A surface of loops and short helices, rich in carboxylates and interrupted by prolines, arginines and a few aromatic rings, poses an awkward chemical problem. A binder has to compensate for the water it strips from the charged groups while also fitting the nonpolar patches between them. Here that surface belonged to a phosphoglycerate mutase from Actinomycetes, and the binder was an antibody Fv. All structures and outcomes described here were predicted by a model, and none came from experiment.

Target sequence: MAFTRLHLVRHGEQDPASDHAPEGGLSPRGREQAERLGRRLSNTPFAAIHHSPLARAAQTADLVAAHLGPVPRHACDHVTDRTPVPSPARRGDYPERWLSWLDDVPRDERDEDAKALRTAVEHFGATDDQDRNELLITHNFVIGWFVRHVLDAPEWRWIGLNLDNCALTVVEWDSSRPPRLITFNESVS

Starting Fv: VH: QVQLQQSGAELVKPGASVKLSCKASGYTFTINFMHWVKQRPGQGLEWIGEIYPSLDDTNYNQIFEGKATLTVDKSSTTAYLQLSSLTSEDSAVYYCARSQLGIGAMDYWGQGTSVTVSS VL: DIVMTQSPSSLTVTAGEKVTMTCKSSQSLLSSFSKKNYLTWYQQIPGQPPKLLIYWASTRDSGVPDRFTGSGSGTDFTLTISSVQAEDLAVYYCQNTYSDPLTFGVGTKLELK

Structure prediction before any mutation:
Amino acid sequence: MAFTRLHLVRHGEQDPASDHAPEGGLSPRGREQAERLGRRLSNTPFAAIHHSPLARAAQTADLVAAHLGPVPRHACDHVTDRTPVPSPARRGDYPERWLSWLDDVPRDERDEDAKALRTAVEHFGATDDQDRNELLITHNFVIGWFVRHVLDAPEWRWIGLNLDNCALTVVEWDSSRPPRLITFNESVS
Amino acid sequence: QVQLQQSGAELVKPGASVKLSCKASGYTFTINFMHWVKQRPGQGLEWIGEIYPSLDDTNYNQIFEGKATLTVDKSSTTAYLQLSSLTSEDSAVYYCARSQLGIGAMDYWGQGTSVTVSS
Amino acid sequence: DIVMTQSPSSLTVTAGEKVTMTCKSSQSLLSSFSKKNYLTWYQQIPGQPPKLLIYWASTRDSGVPDRFTGSGSGTDFTLTISSVQAEDLAVYYCQNTYSDPLTFGVGTKLELK
């Protein structure tokens, strides 16, 4: 049985003038971050590049892809910038002090019971007969969820994981052993 | 350019059902919310509900639960509002409107569909 | 449900005048998570659908003239038109875009003398 290695990247710095609007693109510094990341990844044979559909993630993917040769690229709706929040039935999975914070997550940014993220984890965590590297360019809380999942941490522990723009986090599935965190928040200089 | 094109006016009898359509173009349909809003003649605006097409997630204003059903056809980028058990109180203009994730405001509106319930 | 109270119900003004109207919500619309107020303003010209003016309490939508200014936070919000034009004759609605259901105010009607 072979491994699947998922390379998780938080998009480059967004243009501050866009104030986090979904159509807002990368700042000049964000573009530099993506270029450096592309060079860092240029010798990794990726099966595909996946990215959040938001402009900042798609632009990061474009800049990185320029360094990788011909690799398929896919937008993935399930890894857009939404926040895991508990349904009423799952509130007990979270310490009370965090529930009031989560209740204040904007209504349209909520991923109730991590429904979208659980689907993404099932998809990207599949293994087959060959070693595979996948690249996923996404958002802070999404990467935190993946790390929480591979460490089998409590439901709420995606809280407290923070990723830098264009930093690299690598997780791995292998049917012969527990999922592994290989690298966390590696800055690319 | 974003466009929301709604179906034509409906004249219907009490107790019947009607299904209104809203054809979207000029943006990524699956990752933007579609809302429906009711406006009775000479009155203000009333939110019916929303649908997020990528996940088929719906949220309804509770006063429309049992009255309204929101659906989408992703392949035709069309949203639907079905109204059941029509009464004269359902006579109104019905708007579809888009919102973007994170902003939450309805930034593009259809032209409206007039529904008249007449005995 | 969050109740949205707009005042006054109508205004009659002279072209070029400054106009201020208010919107009060029964609960705070400020998210401590995003640091934004989810209060939205729309303009509805008679016979037309509503048009977005301002979101996040103070951010003008693309193409909205600078004479429209939104302000306020928490429960108290204002819309100001610095110099009213003839094309500004409309009903102005505020809306809670913070939590379900997404309730509207009853509107403020703007008329010219």

Residues are numbered sequentially along each chain, with no antibody numbering scheme. Each round mutated the template, meaning the best design so far, and was compared with it.

The first round made VH F33S in CDR-H1, where the phenylalanine had rested against target Asp108. The mutation was predicted to be severely damaging, and the template stayed. The model could no longer place the Fv with confidence, so there were no new contacts to interpret. Serine probably left empty a space that the ring had filled.

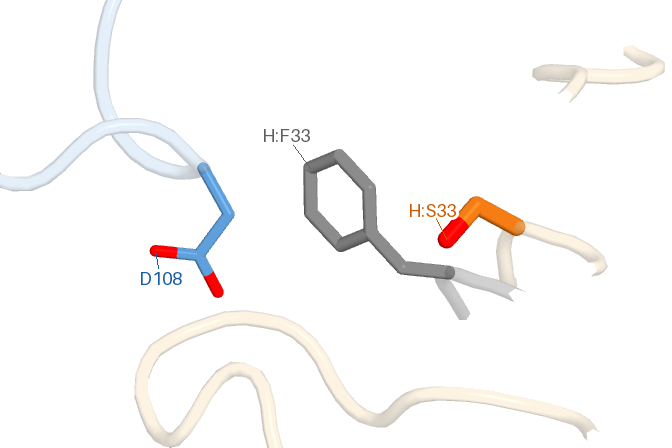
VH F33S beside target Asp108, with the old side chain in gray, the new one in orange and target residues in blue. The close-ups each come from a single predicted structure, whose polar contacts are dashed; the text goes by what most predictions agree on, which may be fewer bonds.

Next came VH G104N/VL S32K. The CDR-H3 glycine had hydrogen-bonded through its backbone to target Asp108, while the CDR-L1 serine had held target Asp104 through both backbone and side chain. This pair came out far behind in the prediction and was dropped. Again no reliable binding geometry emerged. A side chain replacing glycine might have crowded the loop, but this round could not separate the two mutations.

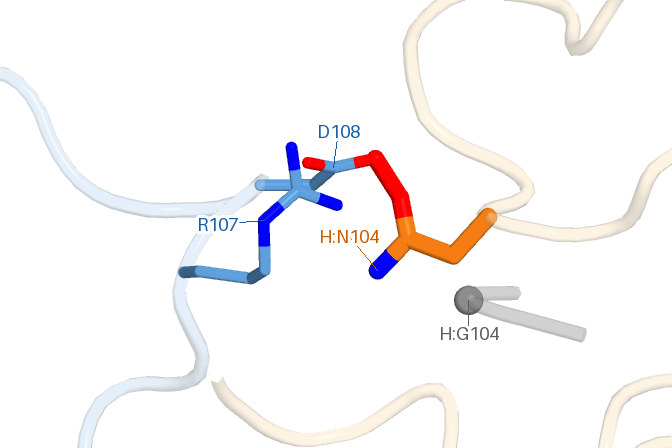
VH G104N with target Arg107 and Asp108.

The third round combined VH I103M/VL S99K. The CDR-H3 isoleucine had packed against target Pro22, and the CDR-L3 serine had only grazed target Arg107. The modelled interface improved, and both mutations entered the template. Methionine kept the proline contact, and lysine reached the backbone of target Asp103. Nearby, VL Tyr98 gained contacts along target Asp104, Pro106 and Arg107, although a few were lost elsewhere, including the hydrogen bond from VH Thr30 to target Asp77. A better-seated CDR-L3 may explain the gain, but neither mutation could be credited alone.

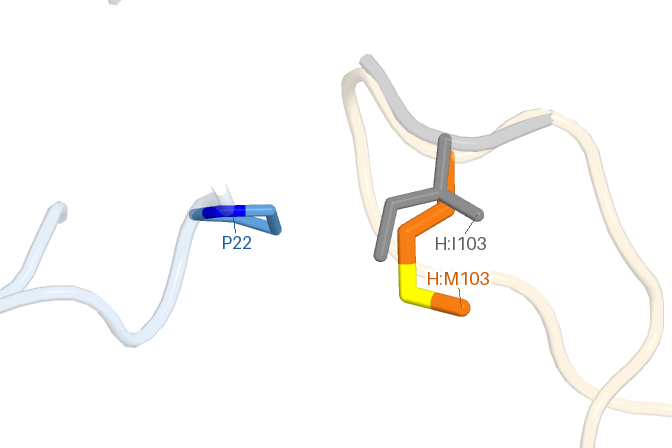
VH I103M against target Pro22.

VH N59S then shortened a CDR-H2 asparagine that lay at the fringe of target Arg107. The result was a poorer predicted binder and was set aside. Serine made the same marginal contact, so the contacts did not explain the decline.

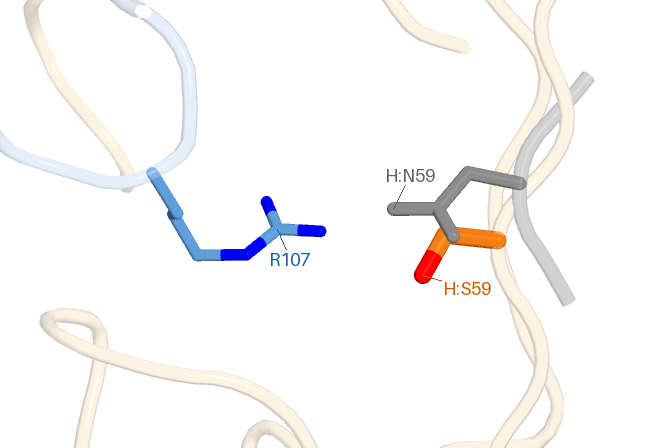
VH N59S near target Arg107.

In round five, VL Y38I/W56Y replaced two aromatic residues: the CDR-L1 tyrosine on target Pro106 and the CDR-L2 tryptophan on target Ala21. Together the mutations were expected to hurt, and the template was unchanged. Isoleucine still met Pro106, but the new tyrosine only brushed target His20, and several VH contacts rearranged. Rings stack well on proline, so losing one may have mattered, as may the smaller ring at VL 56.

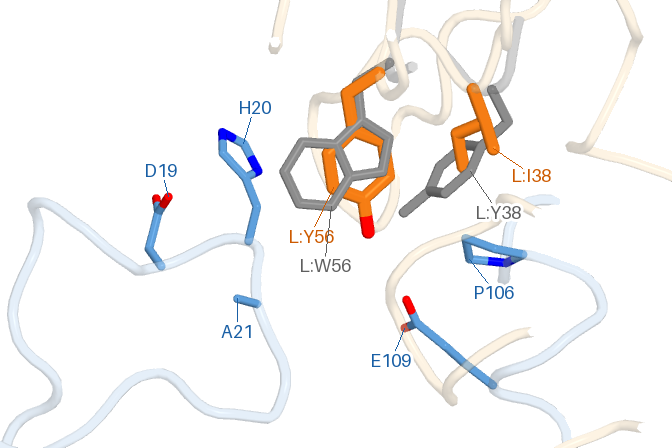
VL Y38I/W56Y with target Asp19, His20, Ala21, Pro106 and Glu109.

VL F33W enlarged a CDR-L1 ring that sat among target Thr83, Trp101, Asp104, Val105 and Phe141. The modelled interface deteriorated, so phenylalanine remained. Tryptophan kept all those neighbours and added target Leu102 and Pro106, while the hydrogen bond to target Asp77 passed from VH Ser54 to VH Thr30. The larger ring may have fitted this largely nonpolar pocket less comfortably, even though it touched more of it.

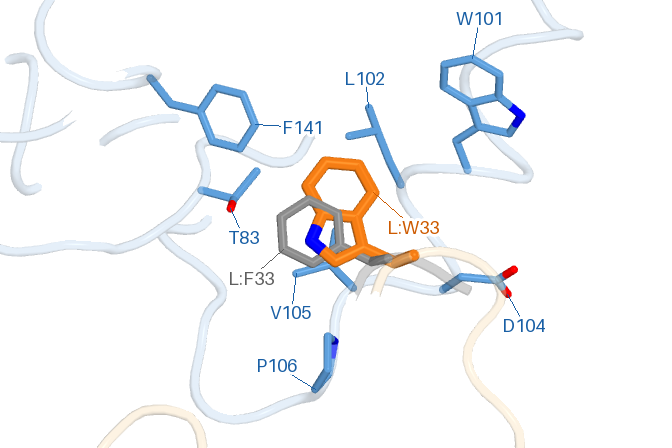
VL F33W among target Thr83, Trp101, Leu102, Asp104, Val105, Pro106 and Phe141.

Round seven removed a single hydroxyl with VL Y98F. This CDR-L3 tyrosine had hydrogen-bonded to the backbone of target Asp104, packed on Pro106 and paired backbone to backbone with Arg107. The mutation was predicted to be advantageous and was carried forward. Phenylalanine kept the latter two interactions and now packed against Asp104. VL Ser32 regained its backbone bond to that aspartate and VL Phe33 returned to Pro106, though VH Met103 left target Pro22. Perhaps the hydroxyl had not repaid the cost of burying it, and its removal let CDR-L1 settle.

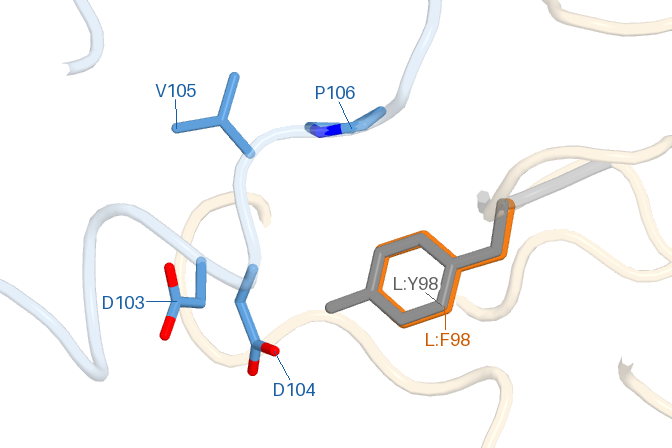
VL Y98F alongside target Asp103, Asp104, Val105 and Pro106.

VL W56F returned to the tryptophan on target Ala21, this time alone. It was predicted to be tolerated but brought no gain, so the template kept tryptophan. Phenylalanine packed on target His20 instead. VH Met103 recovered target Pro22, while VL Lys36 lost its salt bridge to target Asp19, changes that may have cancelled out. That a smaller ring sufficed here cast some suspicion on VL Y38I in round five, although phenylalanine is not a strict stand-in for tyrosine.

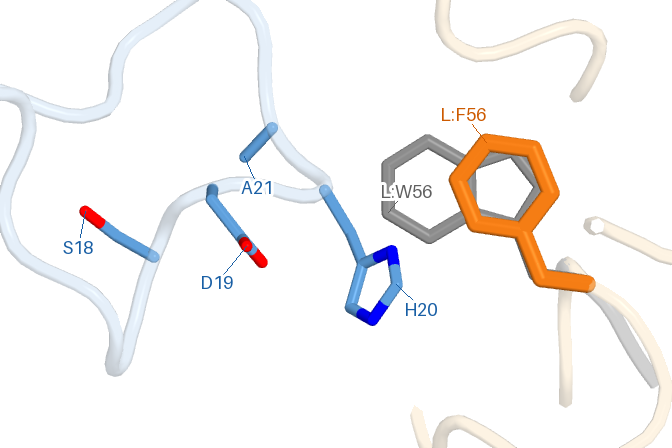
VL W56F beside target Ser18, Asp19, His20 and Ala21.

The ninth round introduced VH I31F in CDR-H1, where isoleucine had lain against target Pro53 and Asp77. This design came out ahead in the prediction and became the template. The ring retained both contacts and extended to target Ala75, and VH Met103 again touched target Pro22. The broad, flat side chain probably covered this patch more fully than the branched one had.

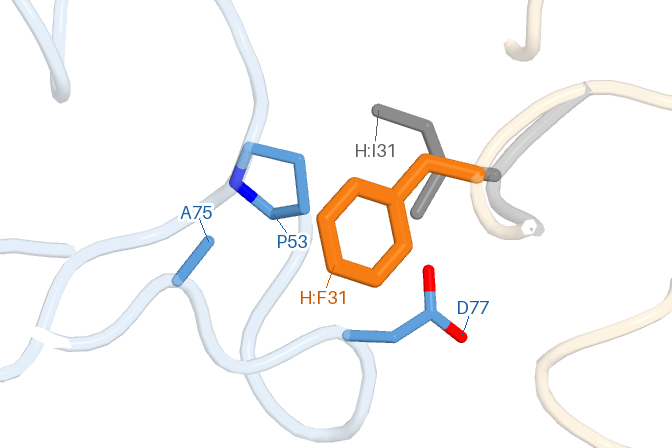
VH I31F against target Pro53, Ala75 and Asp77.

VH Y52R/Q100D introduced two charges. The CDR-H2 tyrosine had both packed against and hydrogen-bonded to target Asp77, and the CDR-H3 glutamine had lain on target Pro22 and Glu23. The pair was expected to hurt badly and was discarded. Each new residue landed near a charge of its own sign, the arginine by target Arg82 and the aspartate by target Glu23. Repulsion without a compensating salt bridge was a plausible cause, though the share of each mutation was unknown.

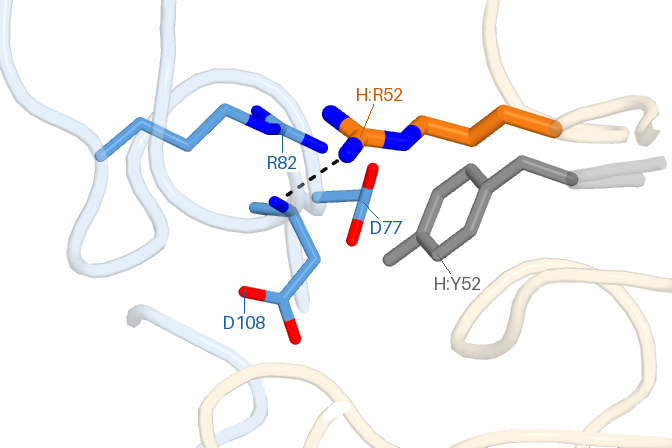
VH Y52R with target Asp77, Arg82 and Asp108.

In round eleven, VL L30I/L102R changed a CDR-L1 leucine that scarcely reached target Asp104 and a CDR-L3 leucine that packed on target Arg107. The variant fell behind in the prediction and was not kept. Isoleucine remained peripheral. The new arginine lay against Arg107, which lost both its salt bridge to VH Glu50 and its backbone bond to VL Phe98. The added positive charge had probably disturbed that network, although VL L30I could not be excluded.

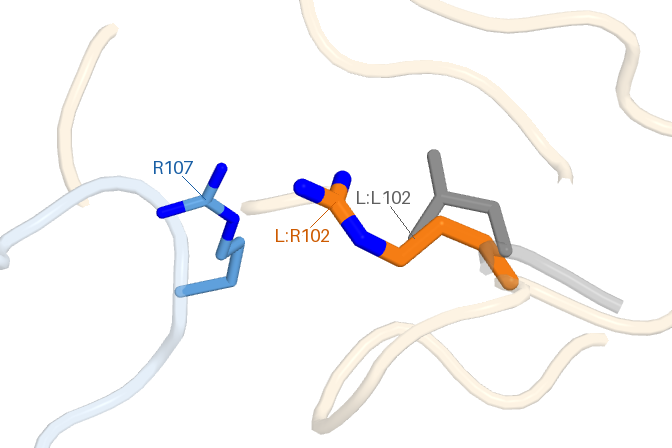
VL L102R next to target Arg107.

VH Y52K/VL S32K placed lysines where tyrosine had engaged target Asp77 and serine had engaged target Asp104. The pair was predicted to be tolerated, with no advantage, and the template stood. VH Lys52 formed a salt bridge with Asp77 but also lay near target Arg82, so attraction may have offset repulsion. VL Lys32 kept the backbone bond and packing to Asp104. In hindsight, this pointed toward VH G104N as the trouble in round two, and showed that a positive charge at VH 52 need not be ruinous.

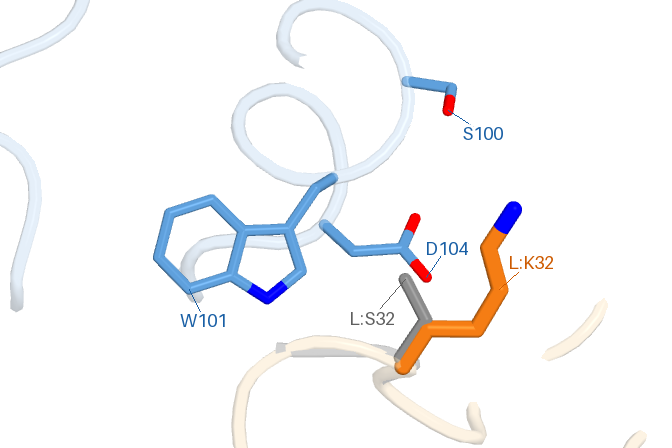
VL S32K near target Ser100, Trp101 and Asp104.

VL S32G removed the serine side chain, which had packed against and hydrogen-bonded to target Asp104. The modelled interface held about level, and serine stayed. Only the backbone hydrogen bond survived, suggesting that the side chain had contributed little.

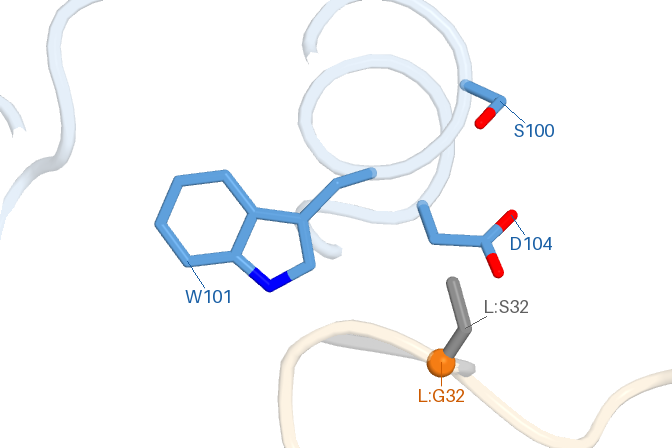
VL S32G with target Ser100, Trp101 and Asp104.

VL S32R put a long cation in place of that same serine on target Asp104. It made neither a better nor a poorer predicted binder and was not adopted. Arginine kept the backbone bond, formed a salt bridge with Asp104 and reached target Ser100. These additions may have only just paid for lost water and flexibility. Serine, lysine, glycine and arginine had all shared the backbone bond, which was probably the useful feature here.

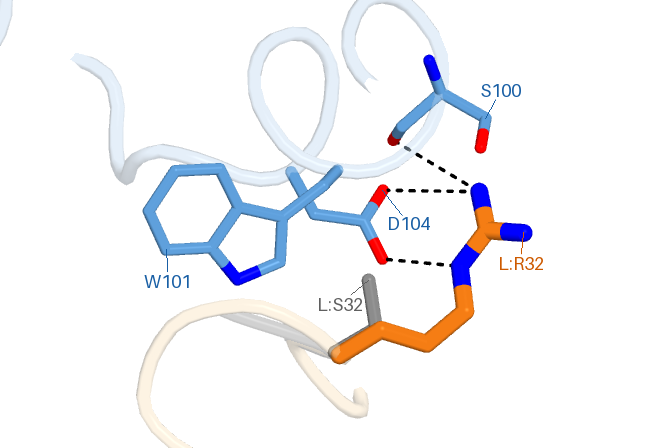
VL S32R beside target Ser100, Trp101 and Asp104.

The best design was therefore the template from round nine, carrying VH I31F/I103M and VL Y98F/S99K. It was a far better predicted binder than the starting Fv, and its interface was modelled with confidence.

Final Fv: VH: QVQLQQSGAELVKPGASVKLSCKASGYTFTFNFMHWVKQRPGQGLEWIGEIYPSLDDTNYNQIFEGKATLTVDKSSTTAYLQLSSLTSEDSAVYYCARSQLGMGAMDYWGQGTSVTVSS VL: DIVMTQSPSSLTVTAGEKVTMTCKSSQSLLSSFSKKNYLTWYQQIPGQPPKLLIYWASTRDSGVPDRFTGSGSGTDFTLTISSVQAEDLAVYYCQNTFKDPLTFGVGTKLELK

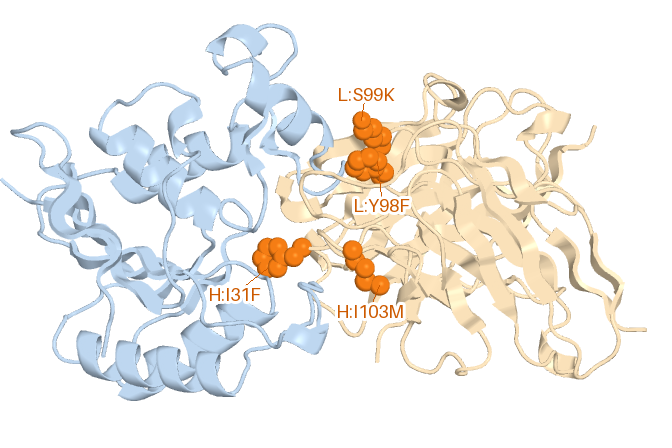
The whole final complex, with the target in pale blue, the Fv in pale orange and side chains that differ from the start as orange spheres.

Despite the site's acidity, the predictions favored well-fitted rings: phenylalanine at VH 31 over target Pro53 and Ala75, at VH 33 against target Asp108, at VL 33 by target Trp101 and Phe141, and at VL 98 on target Pro106. Less directly, they supported keeping tyrosine at VL 38, glycine at VH 104, and VH Glu50, VL Asp100 and VL Leu102 around target Arg107. VH Met103 and VL Lys99 were favored as a pair, while VL 32 accepted varied side chains and VL 56 took either tryptophan or phenylalanine. The predictions argued against serine at VH 33 or VH 59, tryptophan at VL 33, and uncompensated like charges beside target Glu23, Arg82 or Arg107.